The binder covers a mostly helical surface, with charged and nonpolar side chains close together, on a type II toxin-antitoxin mRNA interferase toxin of the RelE/StbE family from Erwiniaceae.

Target sequence: MTLIWTEPARDDRRAIREYIALDNPVAAVELDEQLSARASQLIEQPESGRPGRVAGTRELVVHRHYVIIYEVVAATVYILRVLHTSRRWP

Starting design, a 67-residue helical minibinder: LKRPLQSIRDSLQALEELRNRVKRVLGDSEEGRRIVSAINKIINRLLEILEDVQELEEMLKHELGIN

Predicted starting complex, target first:
């Protein structure tokens, strides 16, 4: 099982880090590490997230305020987006 | 790769402390805003480097079994 961060998801991570770092750079690092660790757990447990709003996607809540949107295709987990739980998606 | 990661974390903390000190001394002055902006740019670059170090750590774990 392989994990791939798509470009939109990488952009989401960067934007989140930069936003949090305006107030607290260390908190930005800590959240980003949690996002990475939780996404990596999907390699062993790809169905640990809940079924997503868009058919074929799944959602993994991280740190109570962020959600990883992903899909599993063949033997690969694709991280599609990382969103704040208050944001509308799609 | 613990030493590189800790060094970056320490630098981020030091830059945060410097940013707070600049805000206290210069407030919302034009000089204060310019210096804070420069510090924020450095912080953002360090966060990008941290991501790259974490990716290197994953590569080393996969290829060599190093933590």
């Amino acid at each position: 099982m392989t994990l791939i961060w798509t470009e939109p998801a990488r952009d989401d991570r960067r934007a989140i880090r930069e936003y949090i770092a305006l107030d607290n750079p260390v908190a930005a690092v800590e959240l980003d590490e949690q996002l990475s660790a939780r996404a990596s757990q999907l390699i062993e447990q790809p169905e640990s997230g809940r079924p997503g709003r868009v058919a074929g996607t799944r959602e993994l809540v991280v740190h109570r305020h962020y959600v990883i949107i992903y899909e599993v295709v063949a033997a690969t987990v694709y991280i599609l987006r990382v969103l704040h739980t208050s944001r509308r998606w799609p | 790769l613990k030493r590189p990661l800790q060094s970056i974390r320490d630098s981020l903390q030091a830059l945060e402390e410097l940013r707070n000190r600049v805000k206290r001394v210069l407030g919302d002055s034009e000089e204060g805003r310019r210096i804070v902006s420069a510090i924020n740019k450095i912080i953002n670059r360090l966060l990008e480097i941290l991501e790259d170090v974490q990716e290197l750590e994953e590569m080393l774990k996969h290829e060599l079994g190093i933590n």

All structures and effects on binding here are computed from a model's assessment of the interface, not measured. Each design adds a substitution to the reference, meaning the best design so far, and is compared with it. Residues belong to the binder unless marked as the target's.

## Design 1: E30P

E30 sits in helix 2. Its contacts are unknown because the model cannot reliably place the starting design on the target. With E30P in place, predicted binding matches the reference. The placement stays uncertain, and the substitution is dropped.

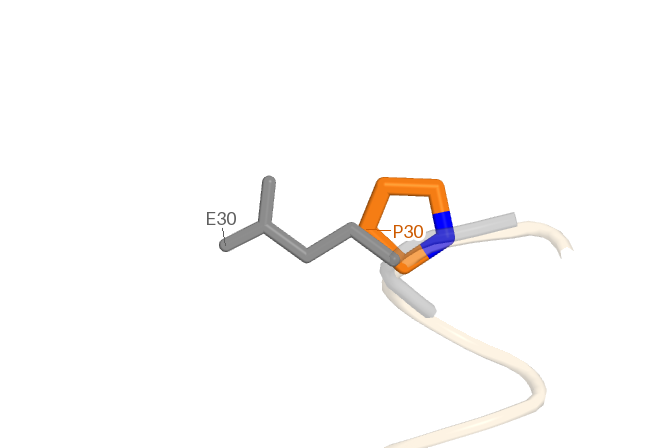
E30P, with no target residue near enough to draw; close-ups show the old side chain in gray, the new in orange and target residues in blue. Each close-up shows one of several predicted models, with close polar atoms joined by dashes; the description keeps to bonds found in a majority of the models.

## Design 2: E58F

E58 lies late in helix 2, also without assignable contacts. From what the model says, E58F likely enhances binding. The binder now takes a defined position, with F58 against target S40 and I43. A nonpolar ring probably suits this patch better than a carboxylate does. This becomes the reference.

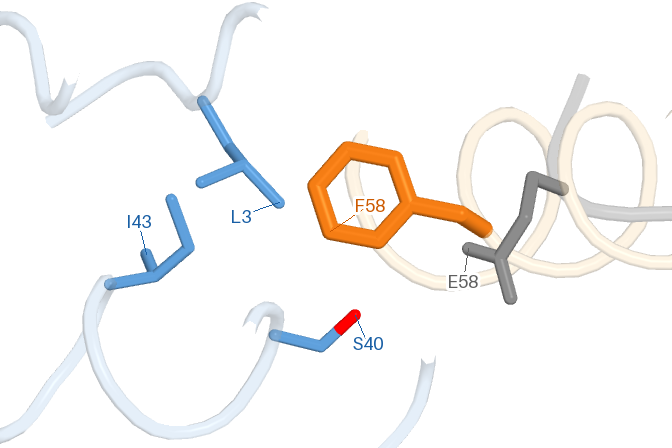
E58F with target L3, S40 and I43.

## Design 3: E30P

E30P is now made in the F58 background, where E30 has no consistent target partner. Its predicted effect on binding is neutral. P30 makes no lasting contact either, which may explain the tie. E30 stays.

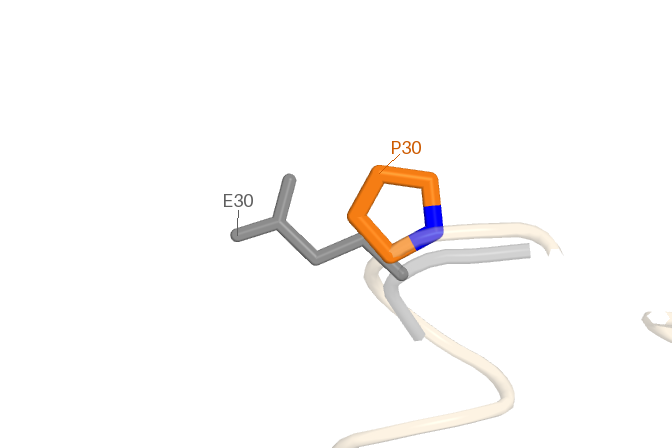
E30P, with no target residue within drawing range.

## Design 4: I43Y

I43, in helix 2, rests against target P25. With I43Y in place, the modelled binder falls far short of the reference. It no longer docks reliably, possibly because tyrosine is too long and polar for this close nonpolar contact. I43 stays.

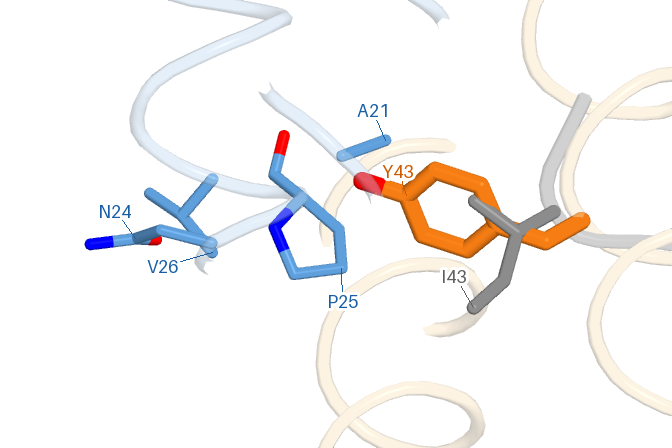
I43Y laid onto the reference pose, with target A21, N24, P25 and V26.

## Design 5: K23T

K23, in helix 1, has no persistent contact with the target. The model suggests that K23T has little effect on binding. T23 finds no partner either, so the position seems peripheral. The reference is unchanged.

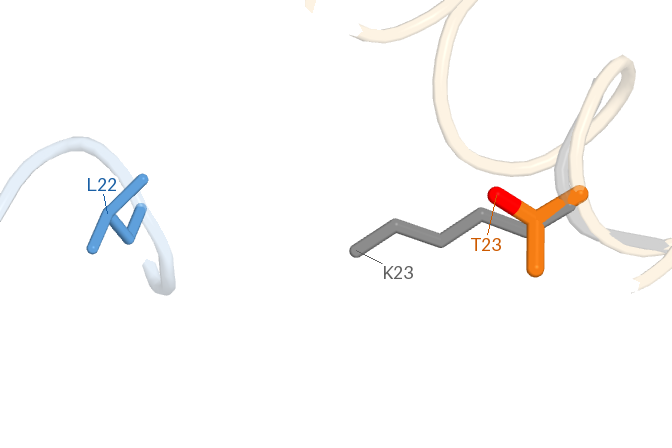
K23T with target L22.

## Design 6: L47V

L47, midway along helix 2, lies against target R17. The computed effect of L47V on binding is strongly negative. No dependable bound arrangement emerges. Valine is shorter and less suited to a helix, and may fail to reach the nonpolar stem of that arginine. L47 stays.

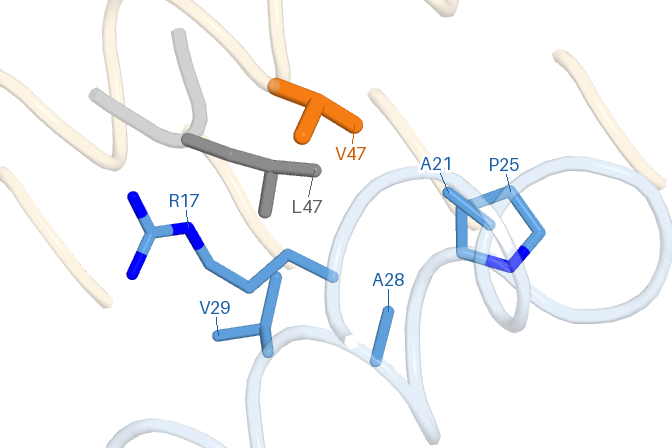
L47V with target R17, A21, P25, A28 and V29.

## Design 7: E16D

E16, in helix 1, touches target P25. With E16D in place, the binder is expected to match the reference. D16 keeps the contact, so the extra length of glutamate seems unnecessary. The substitution is not carried forward.

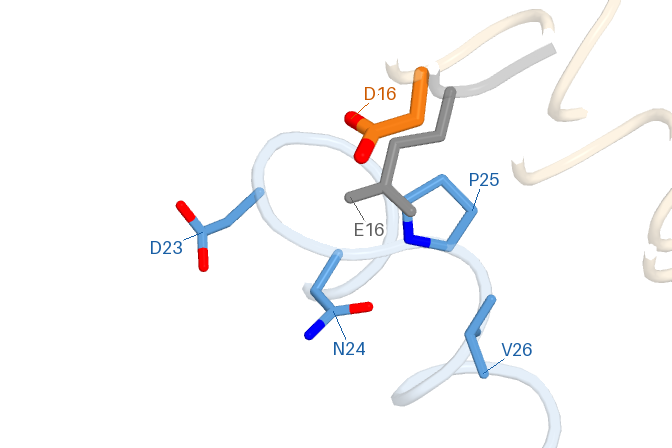
E16D with target D23, N24, P25 and V26.

## Design 8: K2E

K2, at the start of helix 1, does not consistently meet the target. According to the model, K2E likely leaves binding unchanged. E2 is similarly unengaged, which probably makes the charge reversal tolerable. K2 stays.

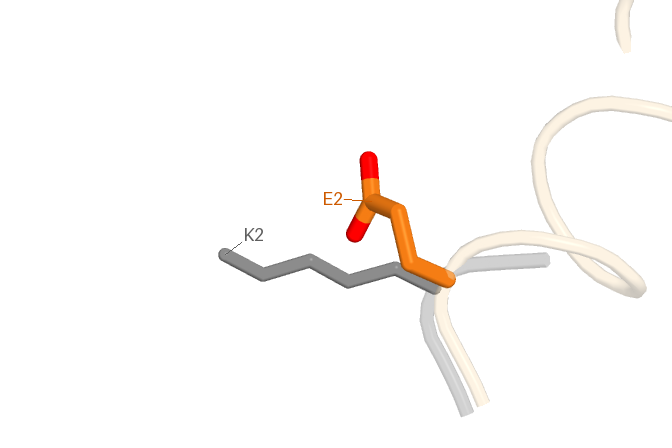
K2E, with no target residue close enough to show.

## Design 9: F58K

F58 sits against target S40 and I43. The predicted effect of F58K on binding is neutral. K58 hydrogen-bonds to target S36, while Q54 switches its hydrogen bond from target R13 to target E33. These polar contacts may compensate for the lost ring, or the benefit of E58F may come partly from removing glutamate. The reference keeps F58.

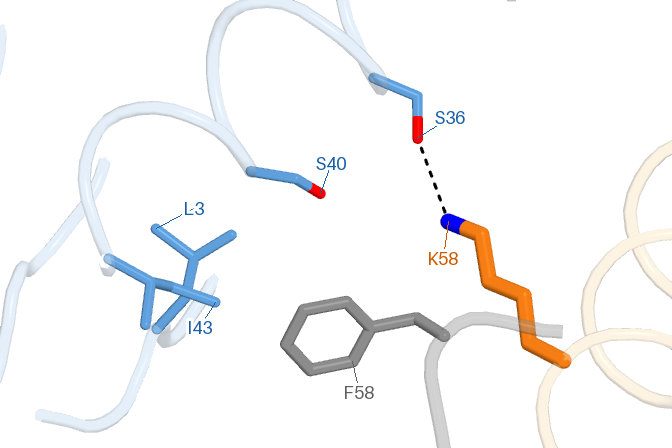
F58K with target L3, S36, S40 and I43.

## Design 10: L47F

L47F replaces the leucine touching target R17 with an aromatic residue. With it in place, predicted binding is far weaker than for the reference. The binder's position becomes uncertain. The rigid ring may not fit the space that leucine fills, and it is dropped.

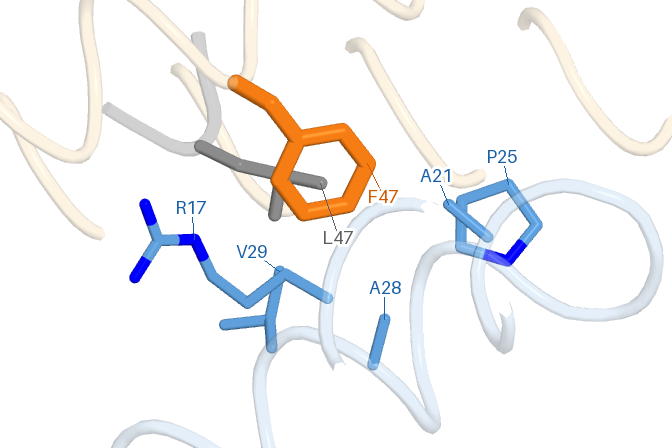
L47F with target R17, A21, P25, A28 and V29.

## Design 11: N44H

N44, in helix 2, leans on target E18. From what the model says, N44H likely diminishes binding. The complex is too uncertain to assign new contacts, though the bulkier imidazole could crowd this spot. N44 stays.

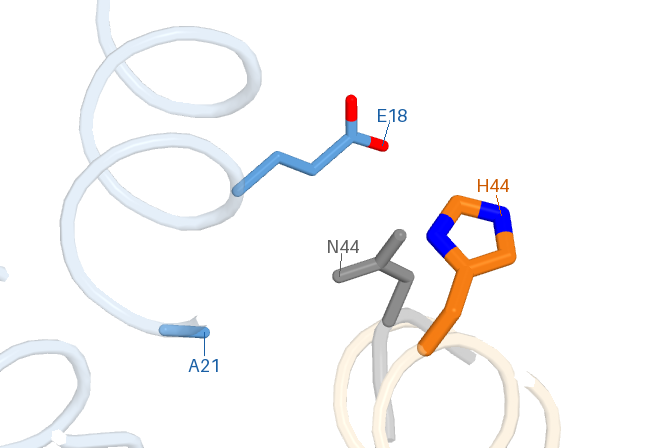
N44H with target E18 and A21.

## Design 12: L47W

L47W puts the largest aromatic side chain where leucine meets target R17. Its modelled effect on binding is strongly negative, and the binder again lacks a settled position. With valine, phenylalanine and tryptophan all faring poorly, the site appears to select for leucine's size and shape beyond simple hydrophobicity. L47 stays.

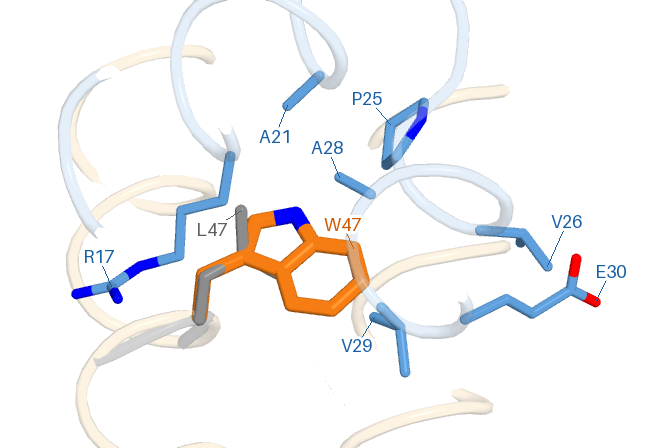
L47W laid onto the reference pose, with target R17, A21, P25, V26, A28, V29 and E30.

## Design 13: E51P

E51, in helix 2, lies against target R13 and forms a salt bridge with target R17. With E51P in place, the binder is predicted to underperform the reference. No reliable contacts can be assigned. Proline removes the charge and probably distorts the helix, and this design cannot separate the two effects. E51 stays.

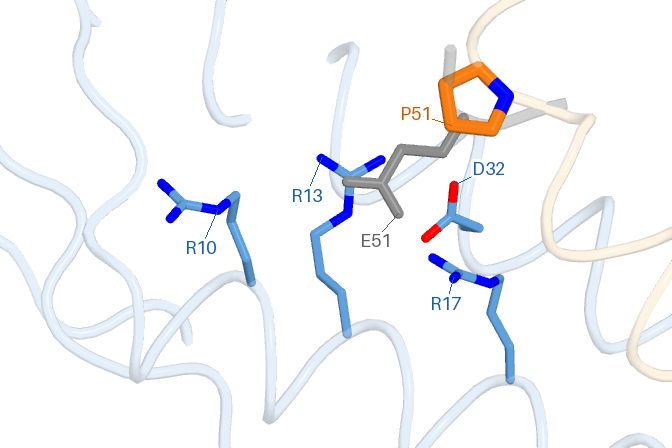
E51P with target R10, R13, R17 and D32.

## Design 14: E48D

E48, in helix 2, forms a salt bridge with target R14 and sits near the like charge of target E18. The model indicates that E48D likely enhances binding. D48 pairs with both target R14 and target R17, although target E18 remains close. The shorter side chain seems to position its carboxylate better for the two arginines. The new reference is E48D/E58F.

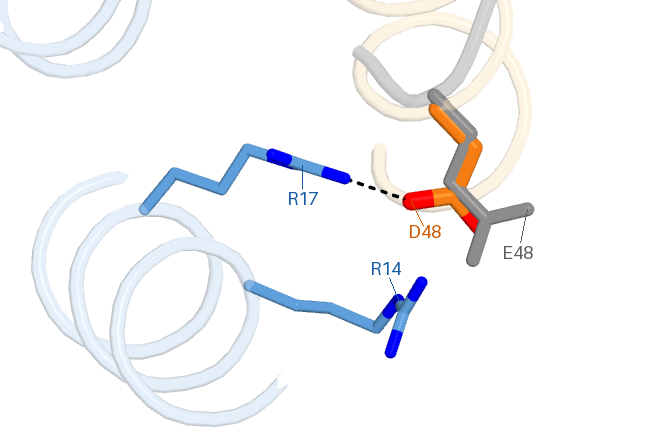
E48D with target R14 and R17.

## Design 15: L5K

L5, early in helix 1, has no regular target partner. The computed effect of L5K on binding is positive. K5 only grazes target E33, and E51 loses a salt bridge to target R10, so the contacts do not readily explain the gain. Attraction to nearby acidic target residues is one possibility. The reference becomes L5K/E48D/E58F.

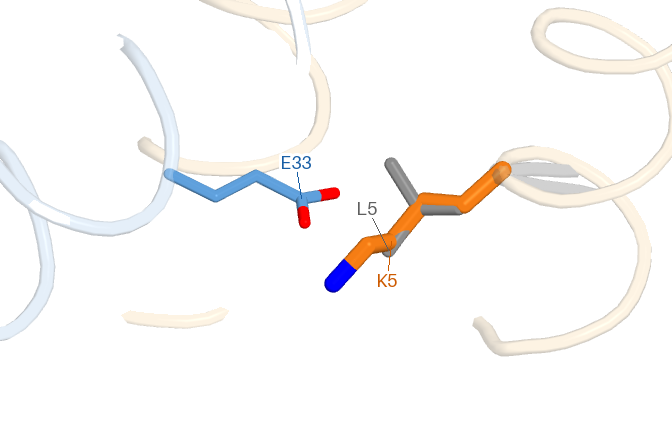
L5K with target E33.

## Design 16: L50S

L50, in helix 2, presses against target V29. With L50S in place, the binder is predicted to outbind the reference by a wide margin. S50 makes only glancing contact with target V29 and E33. Elsewhere, however, R9 gains a salt bridge to target E30, L12 meets target V29, and L47 reaches target A28. The smaller residue probably lets both helices settle more closely onto the target. L50S joins the reference.

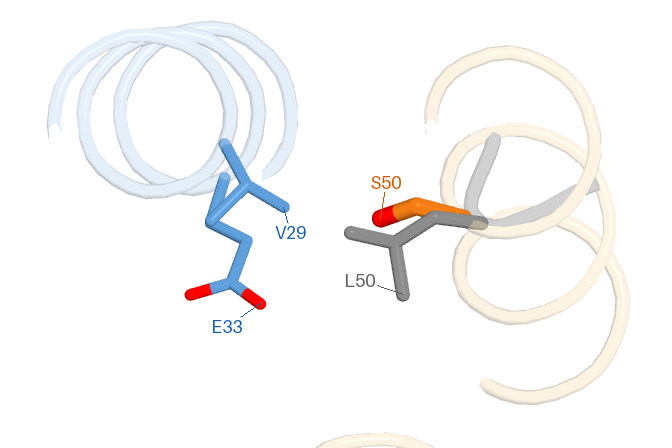
L50S with target V29 and E33.

## Design 17: R19H

R19, in helix 1, hydrogen-bonds to the backbone of target A21 and L22 and lies along the latter residue. From what the model says, R19H likely diminishes binding greatly. The binder shifts, and H19 rests on target P25. E16 picks up target V26 and V29, and N40 hydrogen-bonds to the backbone of target A21. Meanwhile L12 and I43 both lose target P25, and R9 loses its salt bridge to target E30. Histidine is probably too short to reproduce the backbone bonds that help hold the binder in register. R19 stays.

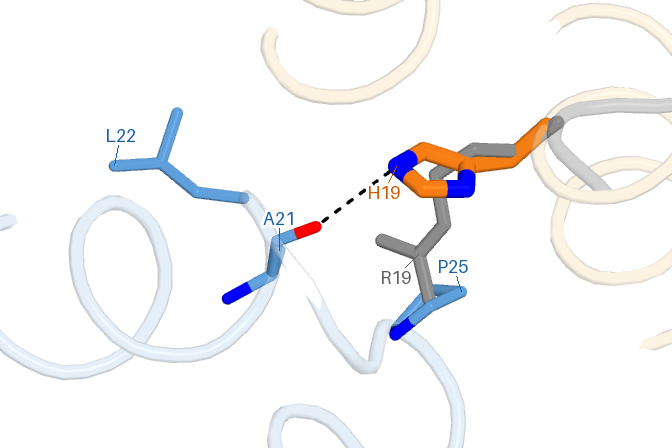
R19H, with the reference binder laid onto the new pose, beside target A21, L22 and P25.

## The best design and what the target favors

The best design is L5K/E48D/L50S/E58F. Its interface is modelled with confidence, and its predicted binding is far better than that of the start.

Final sequence: LKRPKQSIRDSLQALEELRNRVKRVLGDSEEGRRIVSAINKIINRLLDISEDVQELEFMLKHELGIN

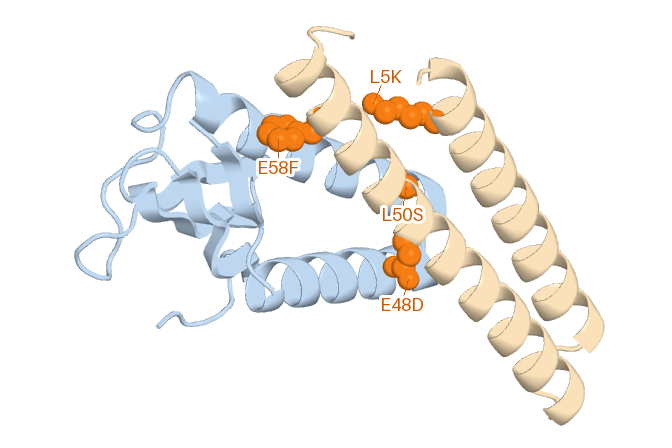
The final complex, with the target in pale blue, the binder in pale orange and side chains that differ from the start as orange spheres.

The predictions favor a closely fitted aliphatic center. L47 contacts target R17, A28 and V29, I43 meets target P25, and L12 spans target P25 and V29. Beside them, a small serine at position 50 does much better than leucine, apparently by making room for other contacts.

Around this center, the model favors arginine at 19 to reach the target backbone, asparagine over histidine at 44, and acidic residues facing the target's arginines. D48 pairs with target R14 and R17, and E51 pairs with target R17 and, in the final complex, again with target R10. Position 58 does better with phenylalanine than glutamate and accepts lysine about equally well, while position 5 prefers lysine to leucine.

Further contacts come from R9 with target E30 and E33, Q54 with target D32 and S36, and E55 with target R10. Like L12, these binder residues are not substituted here, so their importance is inferred from the structure alone.

The predictions argue against valine or large aromatics at 47, tyrosine at 43, histidine at 19 or 44, and proline at 51. Overall, they favor intact helices with snug nonpolar contacts at the center and complementary charges and hydrogen bonds around it.